Interviewer: A phenylalanine sits on a helix of our target, a Rhizobium phage tail assembly protein. The target's sequence is MTEVVRLTLSKPVTHNEIAYSDLTFREATVGDFMAGDQFKGEISQNVAVLSAISDVPIPAFKKICAADYRRILDATKDILGNA

Our starting nanobody, numbered sequentially like the target, is QVQLQESGGGLVQAGGSLRLSCAASGSIYSLLYGGWYRQAPGKEREFVAGITKKGSTEYADSVKGRFTISRDNAKNTVYLQMNSLKPEDTAVYYCAVWVLQPVYGNSNKLEFKRYWGQGTQVTVSS

The predicted pose of the binder on its target:
Amino acid sequence: MTEVVRLTLSKPVTHNEIAYSDLTFREATVGDFMAGDQFKGEISQNVAVLSAISDVPIPAFKKICAADYRRILDATKDILGNA
Amino acid sequence: QVQLQESGGGLVQAGGSLRLSCAASGSIYSLLYGGWYRQAPGKEREFVAGITKKGSTEYADSVKGRFTISRDNAKNTVYLQMNSLKPEDTAVYYCAVWVLQPVYGNSNKLEFKRYWGQGTQVTVSS
Repeated sequence: MTEVVRLTLSKPVTHNEIAYSDLTFREATVGDFMAGDQFKGEISQNVAVLSAISDVPIPAFKKICAADYRRILDATKDILGNA
Repeated sequence: QVQLQESGGGLVQAGGSLRLSCAASGSIYSLLYGGWYRQAPGKEREFVAGITKKGSTEYADSVKGRFTISRDNAKNTVYLQMNSLKPEDTAVYYCAVWVLQPVYGNSNKLEFKRYWGQGTQVTVSS
């Protein structure tokens, strides 16, 4: 079964004049986990995977506050492993 | 606080087989992804095979039909069965995993993190 997680940011972010507030995360594929391969920093690697499954650009994703980032991890824990 | 132990590398004649193992230990909520990568001298590290927790797999074109990735979720271990080995397969093979793990000091919170193994040498003689 394919699962989608929706989450509304408590603090929306803006990148290139596009506002990101209501995010949708899909199940991760092998390719999505590989998205982190091109980055050396732990945070950049993690953001690359989450960006790939949400279609939120990495620069926008990096602006998400720590509290919302934690909410994303908690909300996506099952779909990251169940793809 | 996750450690990876790779094993199974070595020297083998062309046409032979090896089985690599990558066992993850430590505080792991879920092993989300296991992958094998390799790096030959003077070359960049390249993807070989990957497997998700659900069992979806991908392979590099150069190893399709010869290599099989698998996992044992109860042991948090990822395997690479390498058959019909060629001299071109000679490289250091690295295991990488993505895990959800407990945040230190807070068992109700999880974090998403990638770990790399130390590498194991595979040498295929002609």

How do they meet?

Designer: That residue, target F33, touches all three CDR loops of the binder. Structures and binding effects here are computed, not measured, and may be mistaken. Each trial edits the parent, the best design so far.

Interviewer: Say we engineer N to D at position 108 and R to Q at 114, in CDR3. Gain, loss, or no real change?

Designer: A predicted loss. Binder N108 has no steady contact, but R114 forms a salt bridge with target D37, which neutral glutamine cannot. No reliable pose emerges, so blaming that is an inference.

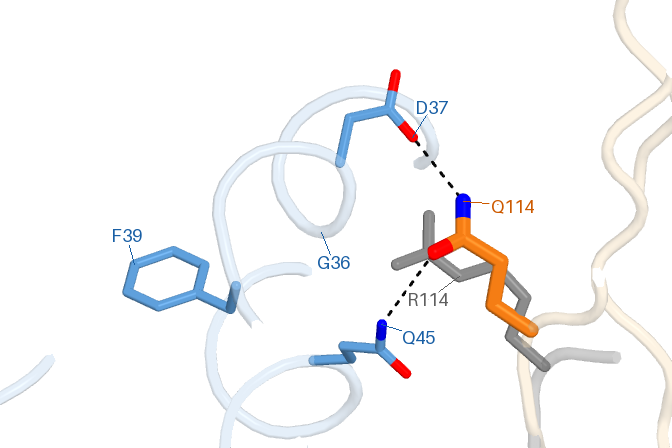
R to Q at 114 near target D37 and Q45, with old side chains gray, new ones orange and target residues blue. The close-ups each come from a single predicted structure, whose polar contacts are dashed; the text counts only contacts that most of the models share.

Interviewer: Will Y to P at position 33 and T to A at 57 strengthen engagement?

Designer: No, predicted binding weakens. The binder's Y33, in CDR1, rests on target V30 and F33, while T57 only grazes V30. Proline removes an aromatic ring and constrains the backbone, but the new pose is uncertain.

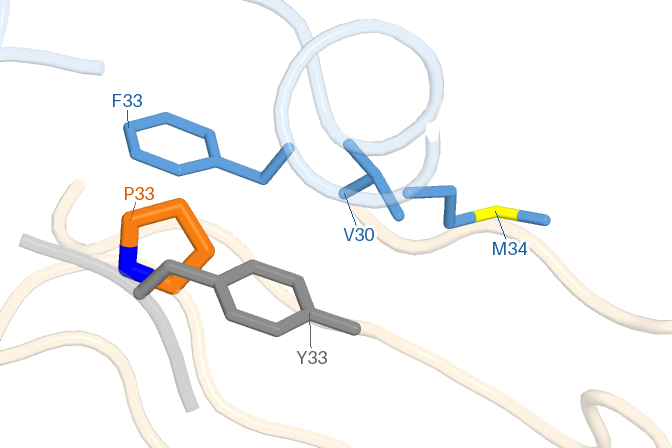
Y to P at 33 near target V30 and F33.

Interviewer: Tighter or looser after W to Y at position 98 and R to L at 114?

Designer: Looser in prediction, with no dependable pose. Binder W98, in CDR3, lies against target F33, Q45, N46 and V49. Tyrosine offers less surface and leucine no charge, so either could contribute.

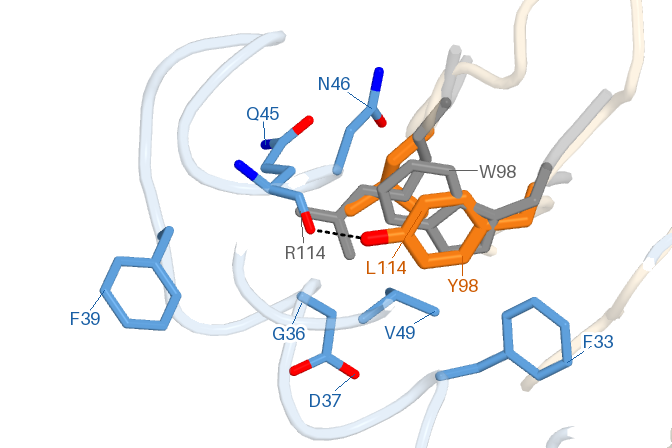
W to Y at 98 and R to L at 114 near target F33, D37 and Q45.

Interviewer: Gain or loss from L to F at position 110, in CDR3?

Designer: A predicted gain, giving a new parent. Both residues touch target K77 and hydrogen-bond through their backbone to target R70. Binder F112 leaves target F33 and gains L50 and L73, so the larger ring may reseat the loop.

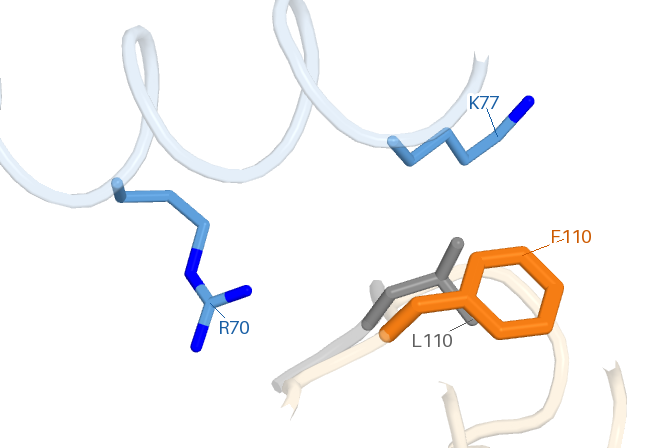
L to F at 110 near target R70 and K77.

Interviewer: Will S to T at position 56 and W to G at 98 strengthen engagement?

Designer: No, it is predicted to be far weaker, without a trustworthy pose. Binder S56, in CDR2, only brushes target V30. Glycine removes the tryptophan's packing and its hydrogen bond to target F33's backbone, the likelier cause.

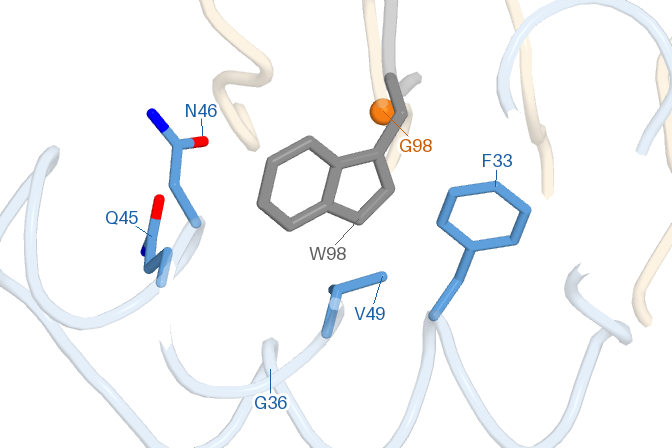
W to G at 98 near target F33, Q45 and V49.

Interviewer: Tighter or looser with I to M at position 51 and K to M at 53, in CDR2?

Designer: Neither, really, as modelled, so the parent stays. Position 51 still skims target V30. Binder M53 loses lysine's hydrogen bond to target G81 but still touches it.

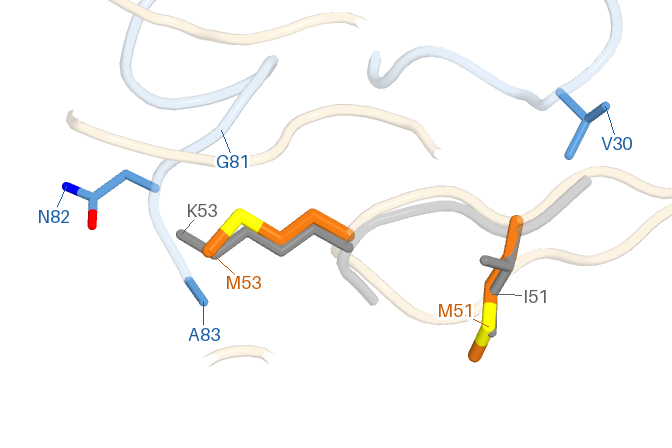
K to M at 53 and I to M at 51 near target G81 and V30.

Interviewer: Say we make K to R at position 109 and F to M at 112, in CDR3. Gain or loss?

Designer: A computed loss. Position 109 stays positive beside target R70. Methionine keeps target N46 and V49 but gives up L50, L73 and L80, a greasy patch that may need a broad ring.

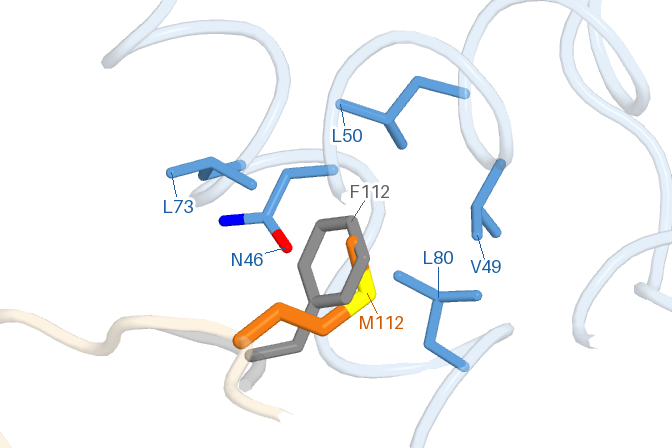
F to M at 112 near target V49, L50, L73 and L80.

Interviewer: Will E to L at position 58, in CDR2, and F to S at 112 strengthen engagement?

Designer: No, weaker binding is expected. Leucine touches target V30 as glutamate does. Serine adds a hydrogen bond to target N46 but abandons the hydrophobic patch, probably a poor exchange.

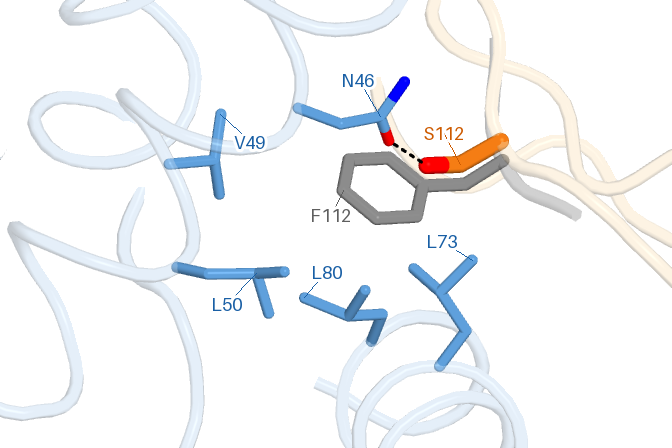
F to S at 112 near target N46, V49 and L73.

Interviewer: Tighter or looser after S to P at position 56 and F to I at 112?

Designer: Much looser, by prediction. Proline, like serine, hardly reaches target V30. Isoleucine keeps target L73 and L80 but loses V49 and L50, and binder W98 loses its bond to target F33. Either edit could be responsible.

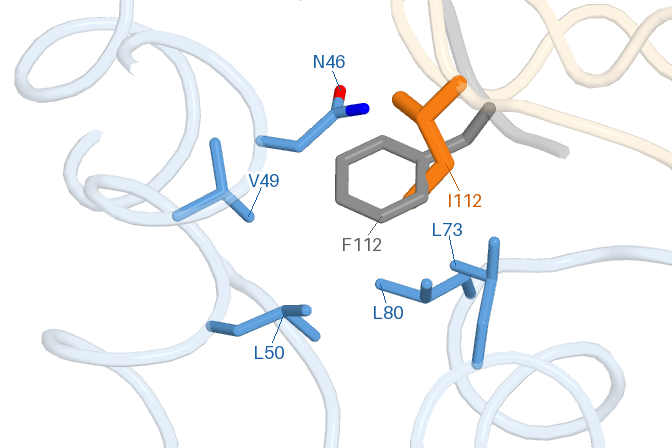
F to I at 112 near target V49, L50, L73 and L80.

Interviewer: Gain or loss from S to R at position 56 alone?

Designer: No real predicted change, so it isn't kept. The longer arginine brushes target E27, T29 and V30 without forming a salt bridge.

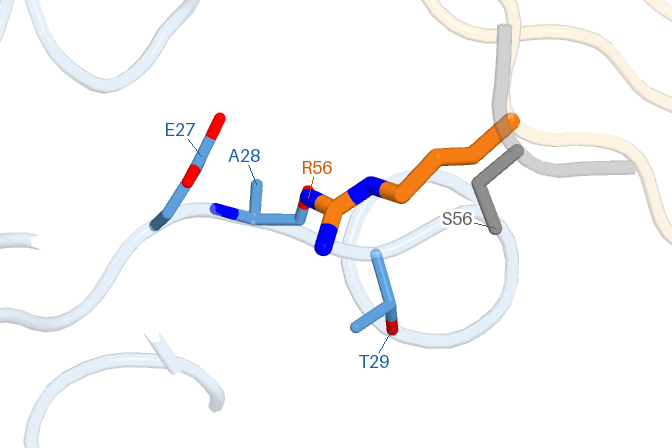
S to R at 56 near target E27 and T29.

Interviewer: Will K to P at position 54, in CDR2, strengthen engagement?

Designer: No, modelled binding weakens. Lysine forms a salt bridge with target E27, whereas proline scarcely touches it, suggesting that the charge pair matters.

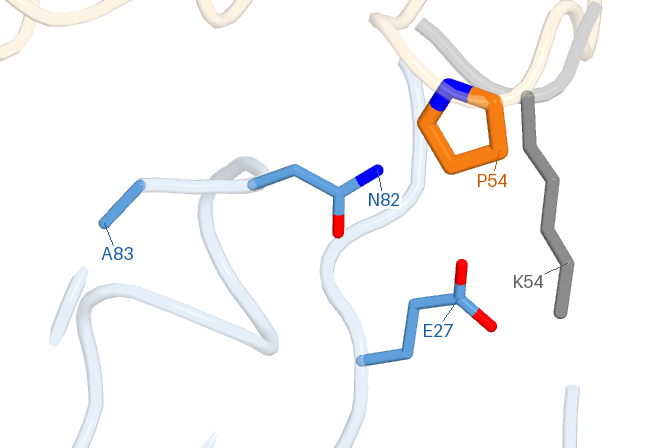
K to P at 54 near target E27.

Interviewer: Tighter or looser with S to R at position 56 and E to L at 58 together?

Designer: Tighter in prediction, and both enter the parent. Binder R56 now pairs with target E27 and hydrogen-bonds to target A83's backbone, while L58 rests on target V30. Since arginine alone changes little, leucine seems to help here, perhaps by suiting the nonpolar valine and freeing arginine from a neighbouring acid.

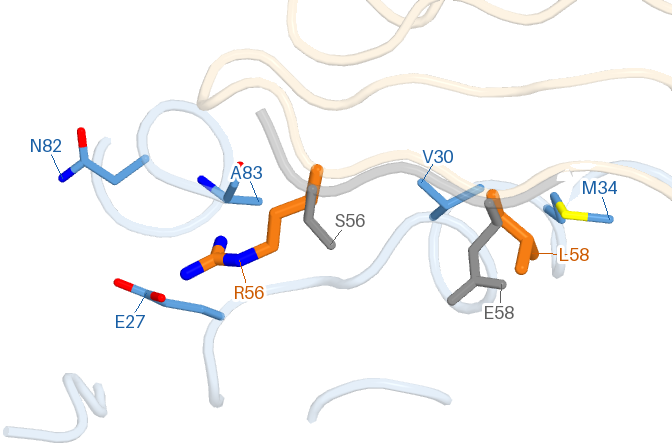
S to R at 56 and E to L at 58 near target E27, V30 and A83.

Interviewer: Say we make L to W at position 32, in CDR1, and K to L at 109. Gain or loss?

Designer: A large predicted loss. Tryptophan keeps target F33 and L80 and adds K77 and G81, while position 109 still touches target R70. Crowding is possible, but the contacts don't explain the drop.

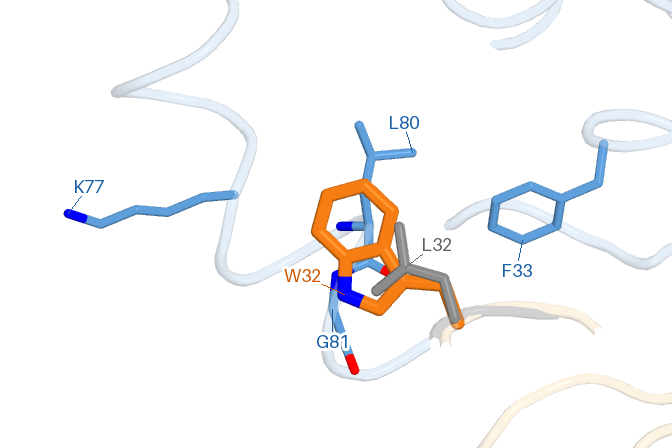
L to W at 32 near target F33, K77 and L80.

Interviewer: Will K to W at position 109 strengthen engagement?

Designer: No, it is computed to weaken. Both side chains lie against target R70. Binder R114 loses contacts with target F39 and Q45, but the cause is unclear.

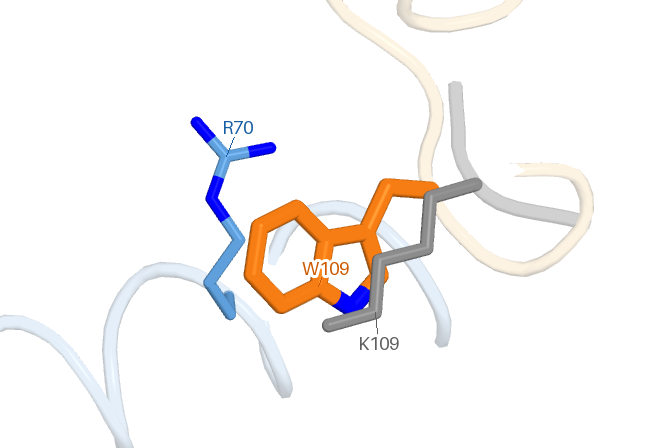
K to W at 109 near target R70.

Interviewer: Tighter or looser after I to V at position 51 and K to E at 54?

Designer: Looser, as modelled. Position 51 remains marginal. Glutamate puts like charges together at target E27 and loses lysine's hydrogen bonds to target N82 and A83, plausibly explaining the drop.

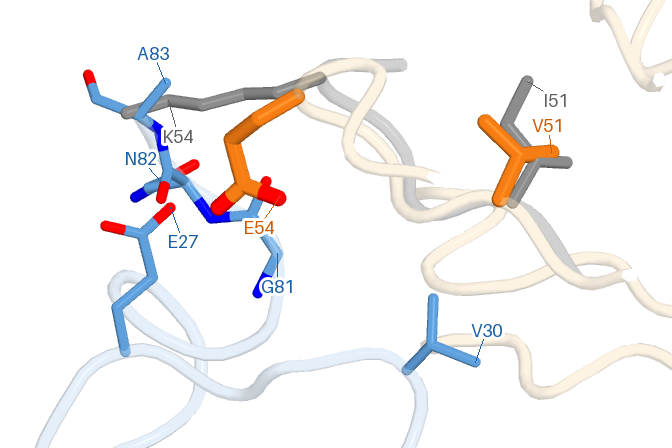
K to E at 54 and I to V at 51 near target E27, N82 and V30.

Interviewer: Gain or loss from R to W at position 114?

Designer: A predicted loss. Tryptophan lies against target G36 and Q45 but forfeits arginine's hydrogen bonds and its salt bridge to target D37. Bulk apparently cannot replace them.

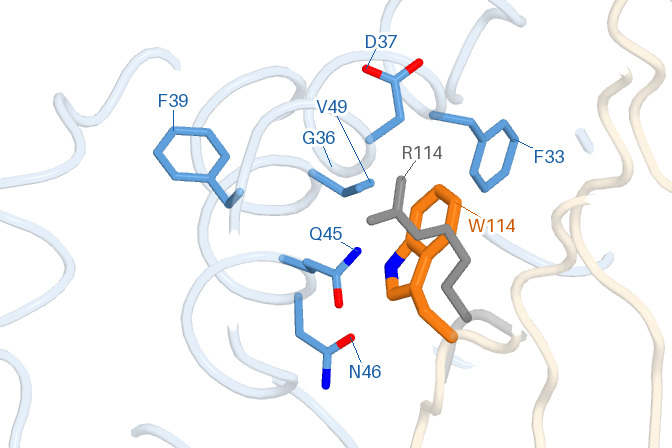
R to W at 114 near target G36, D37 and Q45.

Interviewer: Will V to S at position 103, in CDR3, and R to K at 114 strengthen engagement?

Designer: Yes, in prediction, and both are kept. Lysine sheds arginine's hydrogen bonds but retains the bridge to target D37. Serine loses valine's faint contact with target R70. Neither edit can be credited alone.

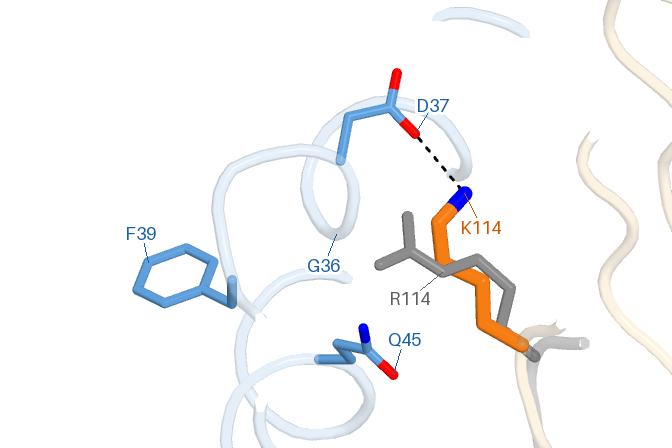
R to K at 114 near target G36, D37 and Q45.

Interviewer: Which design comes out best?

Designer: This last one, carrying R56, L58, S103, F110 and K114. It is predicted to bind far better than the start, with moderate confidence in the interface. Its sequence is QVQLQESGGGLVQAGGSLRLSCAASGSIYSLLYGGWYRQAPGKEREFVAGITKKGRTLYADSVKGRFTISRDNAKNTVYLQMNSLKPEDTAVYYCAVWVLQPSYGNSNKFEFKKYWGQGTQVTVSS

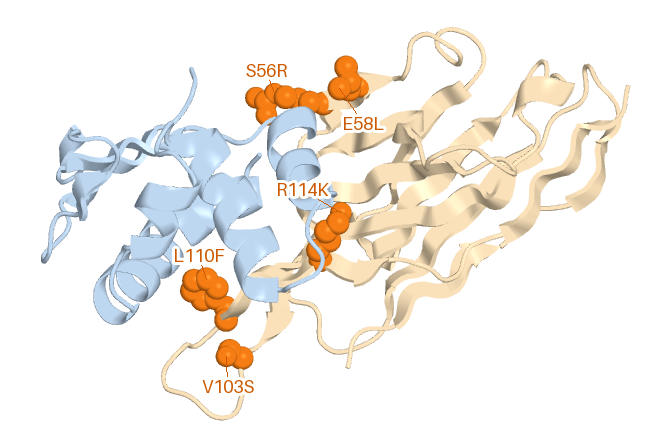
The final complex, with target pale blue, binder pale orange and changed side chains as orange spheres.

Interviewer: What does this target want from a binder?

Designer: The predictions favor a hydrophobic core with positive charges around it. Binder L32, Y33 and W98 surround target F33, while F110 and F112 cover the region of target L73, K77 and L80. Binder L58, paired with R56, suits target V30. Positive side chains at 54 and 56 meet target E27, and one at 114 meets target D37.

They argue against proline or glutamate at 54, an uncharged residue at 114, and tryptophan at 109. Shrinking the aromatics at 33, 98 or 112, or enlarging 32, also looks unfavorable, though those edits only appear alongside others.